Substitutions in a minibinder designed against bacterial ribosomal protein uL18

The target was uL18, a protein of the bacterial large ribosomal subunit that associates with 5S rRNA.

Target sequence: MKRAQRQARIRGKISGTGQRPRLSVFRSGKHIFAQLINDEKGETLISGSDYDLKKGTKVERAGEVGEKLAASALKKKIKKAVFDRGGFRYHGRIKALAEGARKGGLEF

Starting binder, 64 residues: SPELEAALAEIRRLAKKAGLDPEEVLKGFEEAFKKGEISVEEMKRIIYFAKRNPERAKEVLEAA

Predicted structure:
């Protein structure tokens, strides 16, 4: 609902829907992980990681994760997301994943 | 701390469910925590991800 999304923004709480899921990103020292979440159903629609990606830098692999995640989202007719950096600064691998997802066609 | 103990217990359960050696997984998380390389909050995010993405639980549990 449009009102529910506006109220979530007012309270500083990020929430996703089926048509505009929450792109939740987190990283460890070794790897980066992402998922598109429909918070209305408590359901992860798509997820991705760099676990099996062996080539490139951590930043380059993070970008690839974003691109692949976006490609999968578009196949499911998901064109938009709400970005949730989860307390991480918007730089490095977090930024690379977000830029990769945008390059892959996901809007946020 | 009770929050750390709860997180480690849940990680052990998830590791066993994922077919991993729970003691090896726990050792990795405990060592990373001791080195300041992971926080309890990061463990909670790993737990959340593993519960919602069981097919990727091995990936995220071995990332520590």
């Amino acid at each position: 609902m449009k009102r529910a999304q506006r109220q979530a923004r007012i309270r500083g709480k990020i929430s996703g829907t089926g048509q505009r899921p929450r792109l939740s990103v987190f990283r460890s020292g070794k790897h980066i992980f992402a998922q598109l979440i429909n918070d209305e159903k408590g359901e992860t629609l798509i997820s991705g990681s760099d676990y099996d990606l062996k080539k490139g830098t951590k930043v380059e692999r993070a970008g690839e994760v974003g691109e692949k995640l976006a490609a999968s989202a578009l196949k499911k007719k998901i064109k938009k997301a709400v970005f949730d950096r989860g307390g991480f600064r918007y730089h490095g691998r977090i930024k690379a994943l977000a830029e990769g997802a945008r390059k892959g066609g996901l809007e946020f | 701390s009770p929050e750390l103990e709860a997180a480690l217990a849940e990680i052990r359960r998830l590791a066993k469910k994922a077919g991993l050696d729970p003691e090896e997984v726990l050792k990795g998380f405990e060592e990373a925590f001791k080195k300041g390389e992971i926080s309890v909050e990061e463990m909670k995010r790993i737990i959340y991800f593993a519960k919602r993405n069981p097919e990727r639980a091995k990936e995220v549990l071995e990332a520590a």

The site on the target comprised strand residues S24–R27, F33–Q35, I37, G42–T44, S47–S49 and D84, together with loop residues S28–H31, Y51, D52 and R85–F88. The starting binder faced it with helix 3, helix 4 and the loop between them. Every structure and binding outcome described here was computed, and none was measured. Each design was compared with the parent sequence, meaning the best binder sequence up to that point.

1. E59R changed a glutamate in binder helix 4 that hydrogen-bonded to target S49 and rested against Y51, close to the like-charged D52. Predicted affinity decreased relative to the parent sequence. The complex could not be modelled reliably, so no new contacts could be assigned. Arginine might have paired with target D52, but it is longer than glutamate and cannot accept a hydrogen bond through its side chain, which may have mattered more than charge.

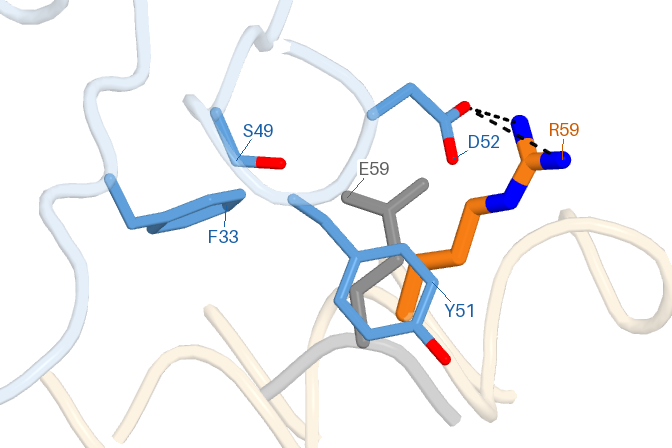
E59R beside target F33, S49, Y51 and D52, with the old side chain in gray, the new one in orange and target residues in blue. Only one of the repeated predictions is pictured each time, with dashes for its possible hydrogen bonds; the discussion ignores those that don't recur across predictions.

2. R52Y replaced an arginine in binder helix 3 that hydrogen-bonded to target T44 and the backbone of G42. The affinity prediction was essentially flat, and the parent sequence was kept. Tyrosine only grazed those residues. Elsewhere, binder E42 gained contact with target F88, and binder R45 exchanged its hydrogen bond to the target G86 backbone for bonds to S24 and the D84 backbone. Gains and losses may have cancelled.

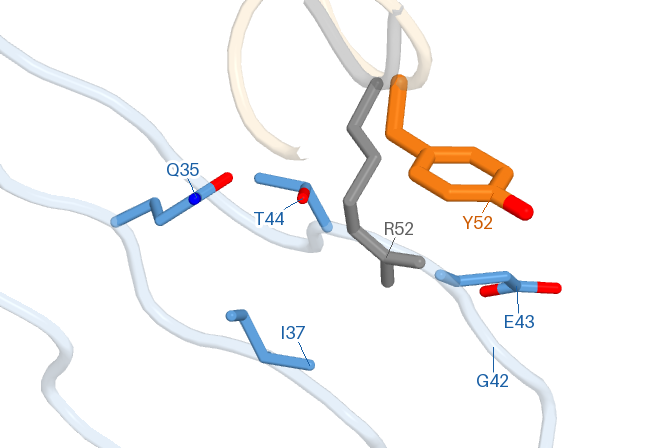
R52Y with target Q35, I37, G42, E43 and T44.

3. E59L put a hydrophobic side chain in place of the binder glutamate that contacted target S49 and Y51. The predicted effect on binding was detrimental. No dependable binding arrangement emerged. Leucine removed the charge near target D52 but could not hydrogen-bond to S49, suggesting that the bond outweighed any repulsion.

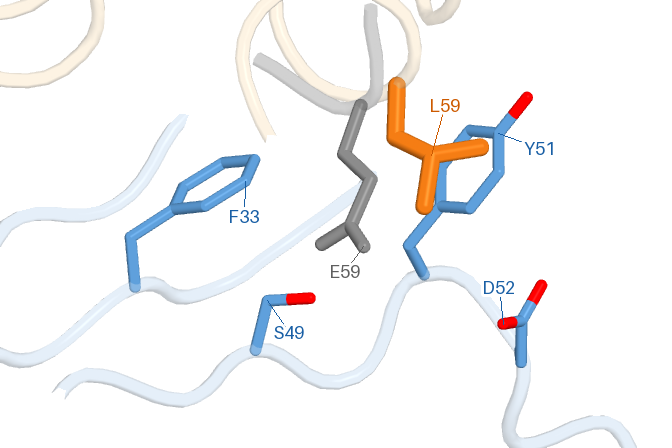
E59L laid onto the pose of the earlier design, with target F33, S49, Y51 and D52.

4. E59V placed a shorter, β-branched residue at the same binder position, where glutamate reached target S49 and Y51. The sequence containing it was predicted to bind more loosely. Its position on the target was uncertain. Valine lacks both the reach and the polar tip of glutamate, and it is also less favorable in a helix.

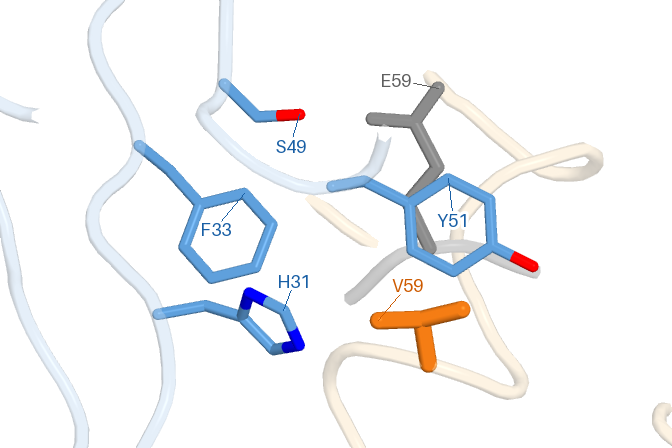
E59V with target H31, F33, S49 and Y51.

5. R45I altered an arginine in binder helix 3 that lay against target G86 and F88 and hydrogen-bonded to the G86 backbone. As far as predicted binding went, it was detrimental. The model did not settle on a trustworthy complex. Exposed backbone carbonyls suit a long hydrogen-bond donor, a role that isoleucine presumably left unfilled.

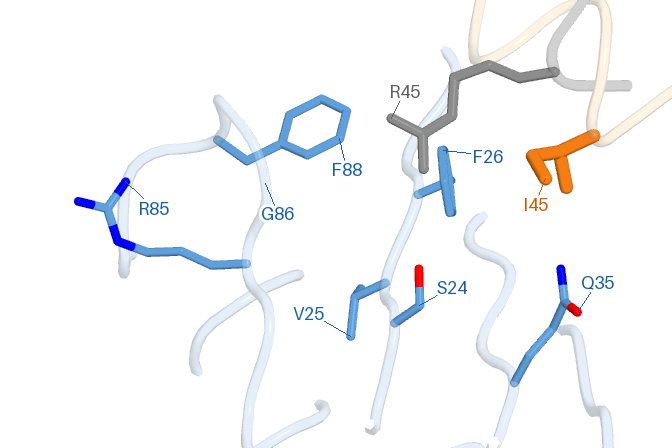
R45I with target S24, V25, F26, Q35, R85, G86 and F88.

6. V60L enlarged a residue in binder helix 4 that sat against target F26 and F33. Computed affinity fell compared with the parent sequence. The docking was too uncertain for contacts to be read. Both side chains are hydrophobic, so shape was the likely cause, with leucine perhaps crowding the aromatic rings.

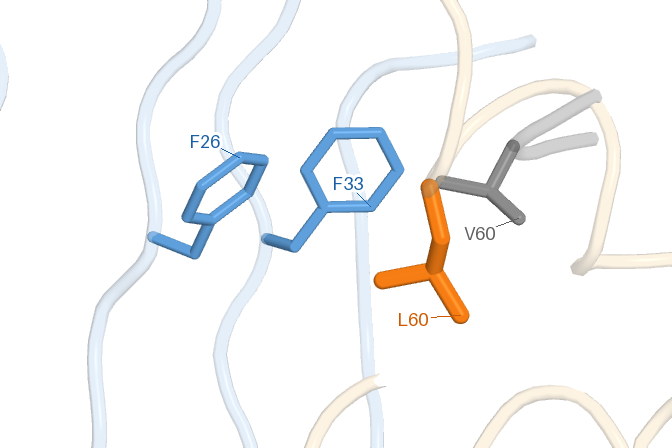
V60L with target F26 and F33.

7. F49L removed an aromatic ring in binder helix 3 that contacted target F26, F33 and Q35. The affinity prediction went down. Again, no reliable complex was obtained. Leucine probably covered this aromatic patch less fully than the broad, flat ring had.

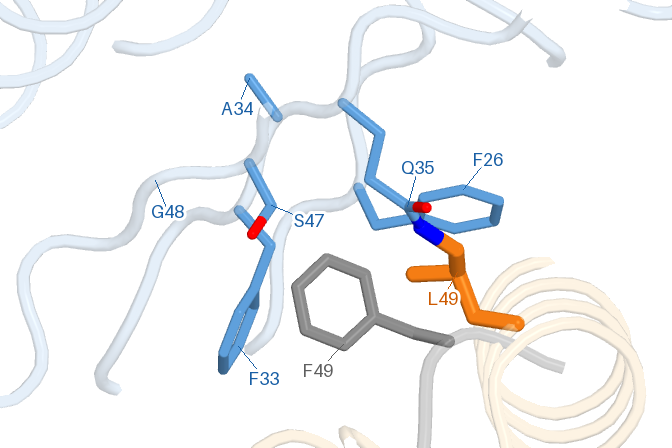
F49L with target F26, F33, A34, Q35, S47 and G48.

8. R52H exchanged the binder arginine that bonded to target G42 and T44 for a compact, polar ring. The predicted effect on binding was favorable, and this design became the parent sequence. Histidine kept the hydrogen bond to the G42 backbone, though not the one to T44. Binder R45 gave up its bond to target G86 for a hydrogen bond to S24 and a salt bridge with D84. Binder E42 gained contact with target F88, while binder R56 lost some contact with target S47. Tyrosine had produced a similar shift without a benefit, so the retained G42 bond and the new salt bridge may have made the difference.

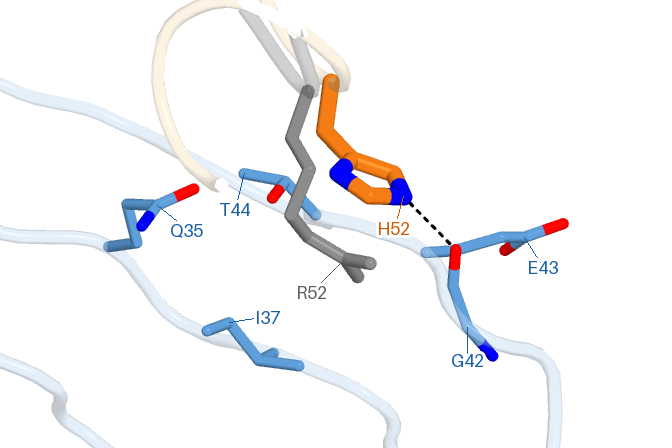
R52H with target Q35, I37, G42, E43 and T44.

9. E59L was tested again, now in the R52H background, where binder E59 still contacted target S49 and Y51 near D52. The resulting sequence was predicted to bind far more loosely. It could not be placed on the target with confidence. The apparent need for a polar partner for target S49 thus persisted in this background.

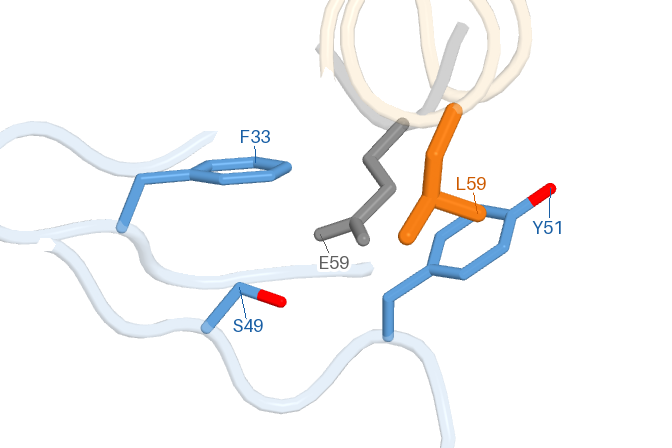
E59L laid onto the pose of the earlier design, with target F33, S49 and Y51.

10. I46S put a small, polar residue in binder helix 3, where isoleucine had rested against target F26. For predicted binding it was beneficial, and it was carried forward. Serine made only marginal contact with target F26 and S28. Binder Y48 gained contact with target Q35, binder R56 gained a hydrogen bond to the target S47 backbone, and binder E59 was no longer close to target D52. Binder A63 traded its backbone hydrogen bond to target S28 for a packing contact. Removing bulk may have let the binder settle more comfortably on the strands.

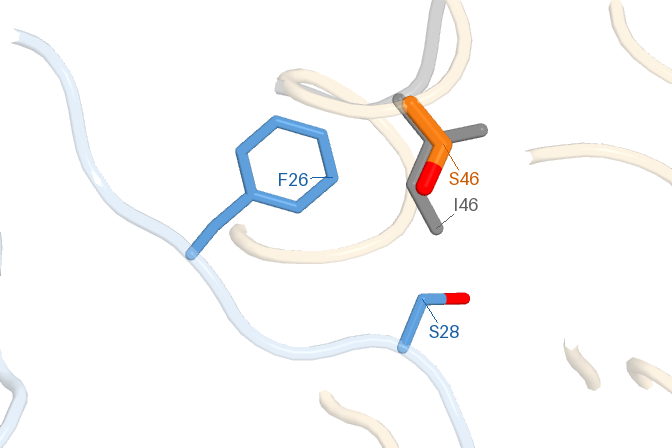
I46S with target F26 and S28.

11. E41G removed a side chain in binder helix 3 that formed a salt bridge with target K13. Predicted affinity decreased, and the parent sequence was retained. Glycine made no consistent contact with the target. Binder R45 lost a hydrogen bond to the target D84 backbone, while binder A63 returned from packing against target S28 to hydrogen-bonding with it. The missing ion pair, the tendency of glycine to loosen helices, or both could account for the result.

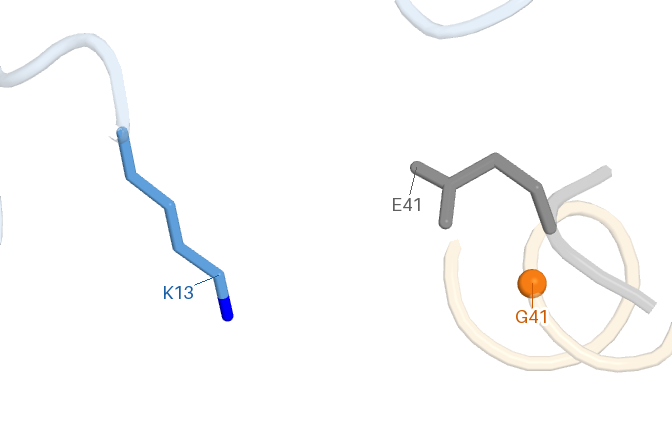
E41G with target K13.

12. E42A shortened the next residue in binder helix 3, a glutamate that formed a salt bridge with target R27 and touched F88. The affinity prediction went up, and the substitution joined the parent sequence. Alanine only skimmed target F26, R27 and F88. However, binder loop residue E37 formed a backbone-to-backbone hydrogen bond with target G29, binder R56 regained its packing against target S47, and binder A63 switched to a backbone hydrogen bond with target S28. The smaller residue may have allowed a closer approach that was worth more than the salt bridge.

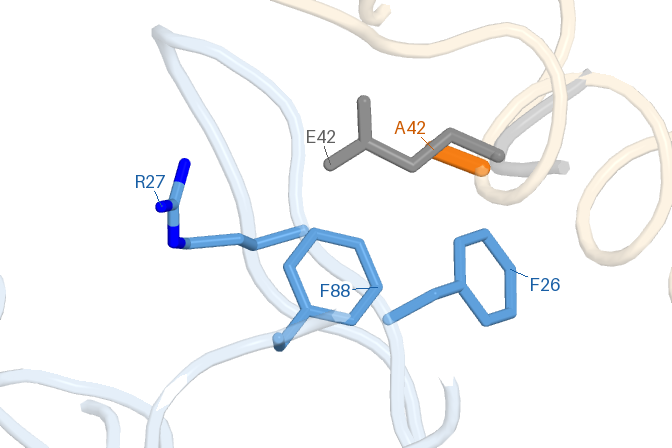
E42A with target F26, R27 and F88.

13. E62K reversed the charge of a residue in binder helix 4 that hydrogen-bonded to target Y51. The computed effect on binding was favorable, and this design became the parent sequence. Lysine hardly reached Y51, and binder E59 again lay near the like-charged target D52. These contacts did not explain the improvement.

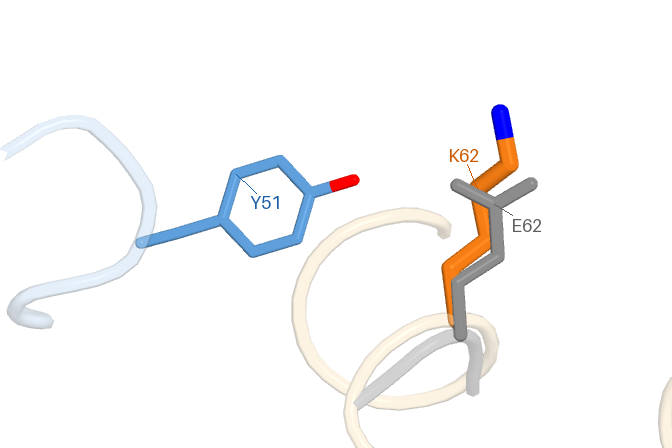
E62K with target Y51.

14. R56F replaced the binder loop arginine that lay along target S47 and G48, hydrogen-bonding to S49 and to both the side chain and backbone of S47. The sequence containing it was predicted to bind much more loosely. Phenylalanine found no stable contact, and binder E41 lost the contacts it had by then made with target G86 and the G87 backbone. This serine-rich strand appeared to need hydrogen bonds that a nonpolar ring could not supply.

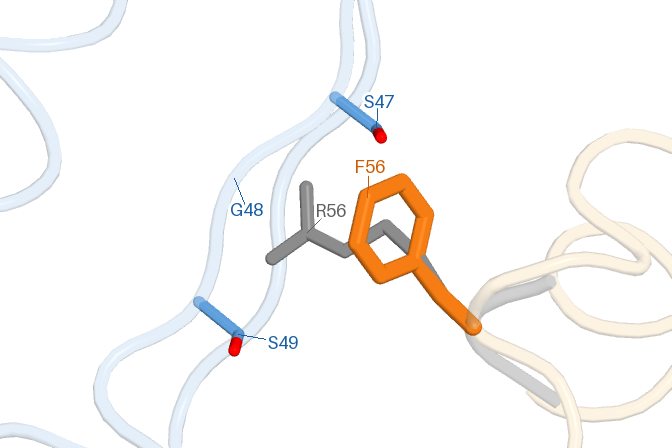
R56F with target S47, G48 and S49.

15. A42E restored glutamate in binder helix 3, where alanine lightly touched target F26, R27 and F88. As far as predicted binding went, it was strongly detrimental. The salt bridge with target R27 and the contact with F88 returned, and binder A63 gained packing against target S28. However, binder E37 lost its backbone bond to target G29, and binder E41 lost its contacts with target G86 and G87. This mirrored design 12 and supported the inference that glutamate here hindered the fit against the target loops.

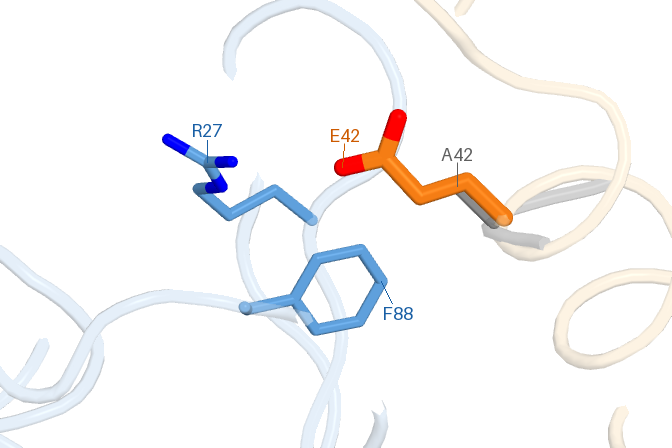
A42E with target R27 and F88.

16. Y48M exchanged a tyrosine in binder helix 3, which lay against target Q35 and I37, for a flexible side chain. Predicted affinity dropped sharply relative to the parent sequence. Methionine only brushed Q35 and no longer reached I37, and an increased separation of binder E59 from target D52 did not compensate. The rigid ring probably covered this part of the sheet better.

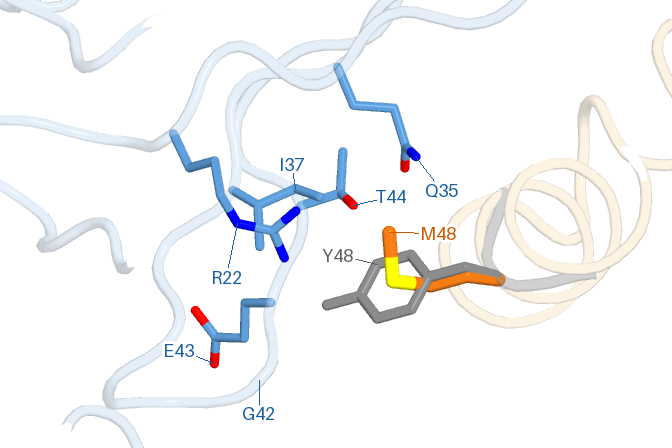
Y48M with target R22, Q35, I37, G42, E43 and T44.

The best sequence overall was design 13, carrying E42A/I46S/R52H/E62K. It was predicted to bind far better than the starting design, and its interface was modelled with confidence.

Final binder: SPELEAALAEIRRLAKKAGLDPEEVLKGFEEAFKKGEISVEAMKRSIYFAKHNPERAKEVLKAA

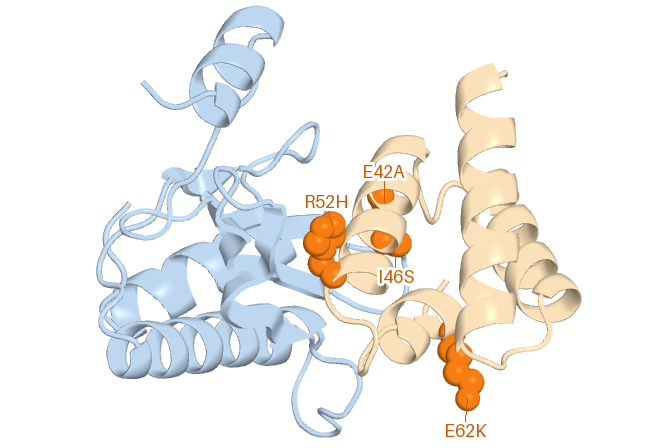
The whole final complex, with the target in pale blue, the binder in pale orange and the side chains that differ from the start as orange spheres.

Against this target, the predictions favored a closely fitted hydrophobic center, with aromatic binder F49 and compact V60 on target F26 and F33, and aromatic binder Y48 over target Q35 and I37. Around it they favored polar side chains of suitable reach. Binder R45 engaged target S24, V25 and D84, binder R56 engaged target S47–S49, and binder E59 engaged target S49 and Y51. Binder H52 bonded to the target G42 backbone, and binder E41 met the target G86–G87 loop. Binder N53 and A63 also contributed contacts but were never varied.

Small residues were preferred at binder positions 42 and 46, apparently leaving room for neighboring contacts such as the backbone bond to target G29. Lysine was preferred to glutamate at binder position 62 for reasons that remained unclear. The predictions argued against nonpolar replacements at binder positions 45, 56 and 59, glycine at 41, leucine at 49 or 60, and methionine at 48. They also disfavored choosing a residue for charge pairing alone, as with binder R59 near target D52 or binder E42 opposite target R27.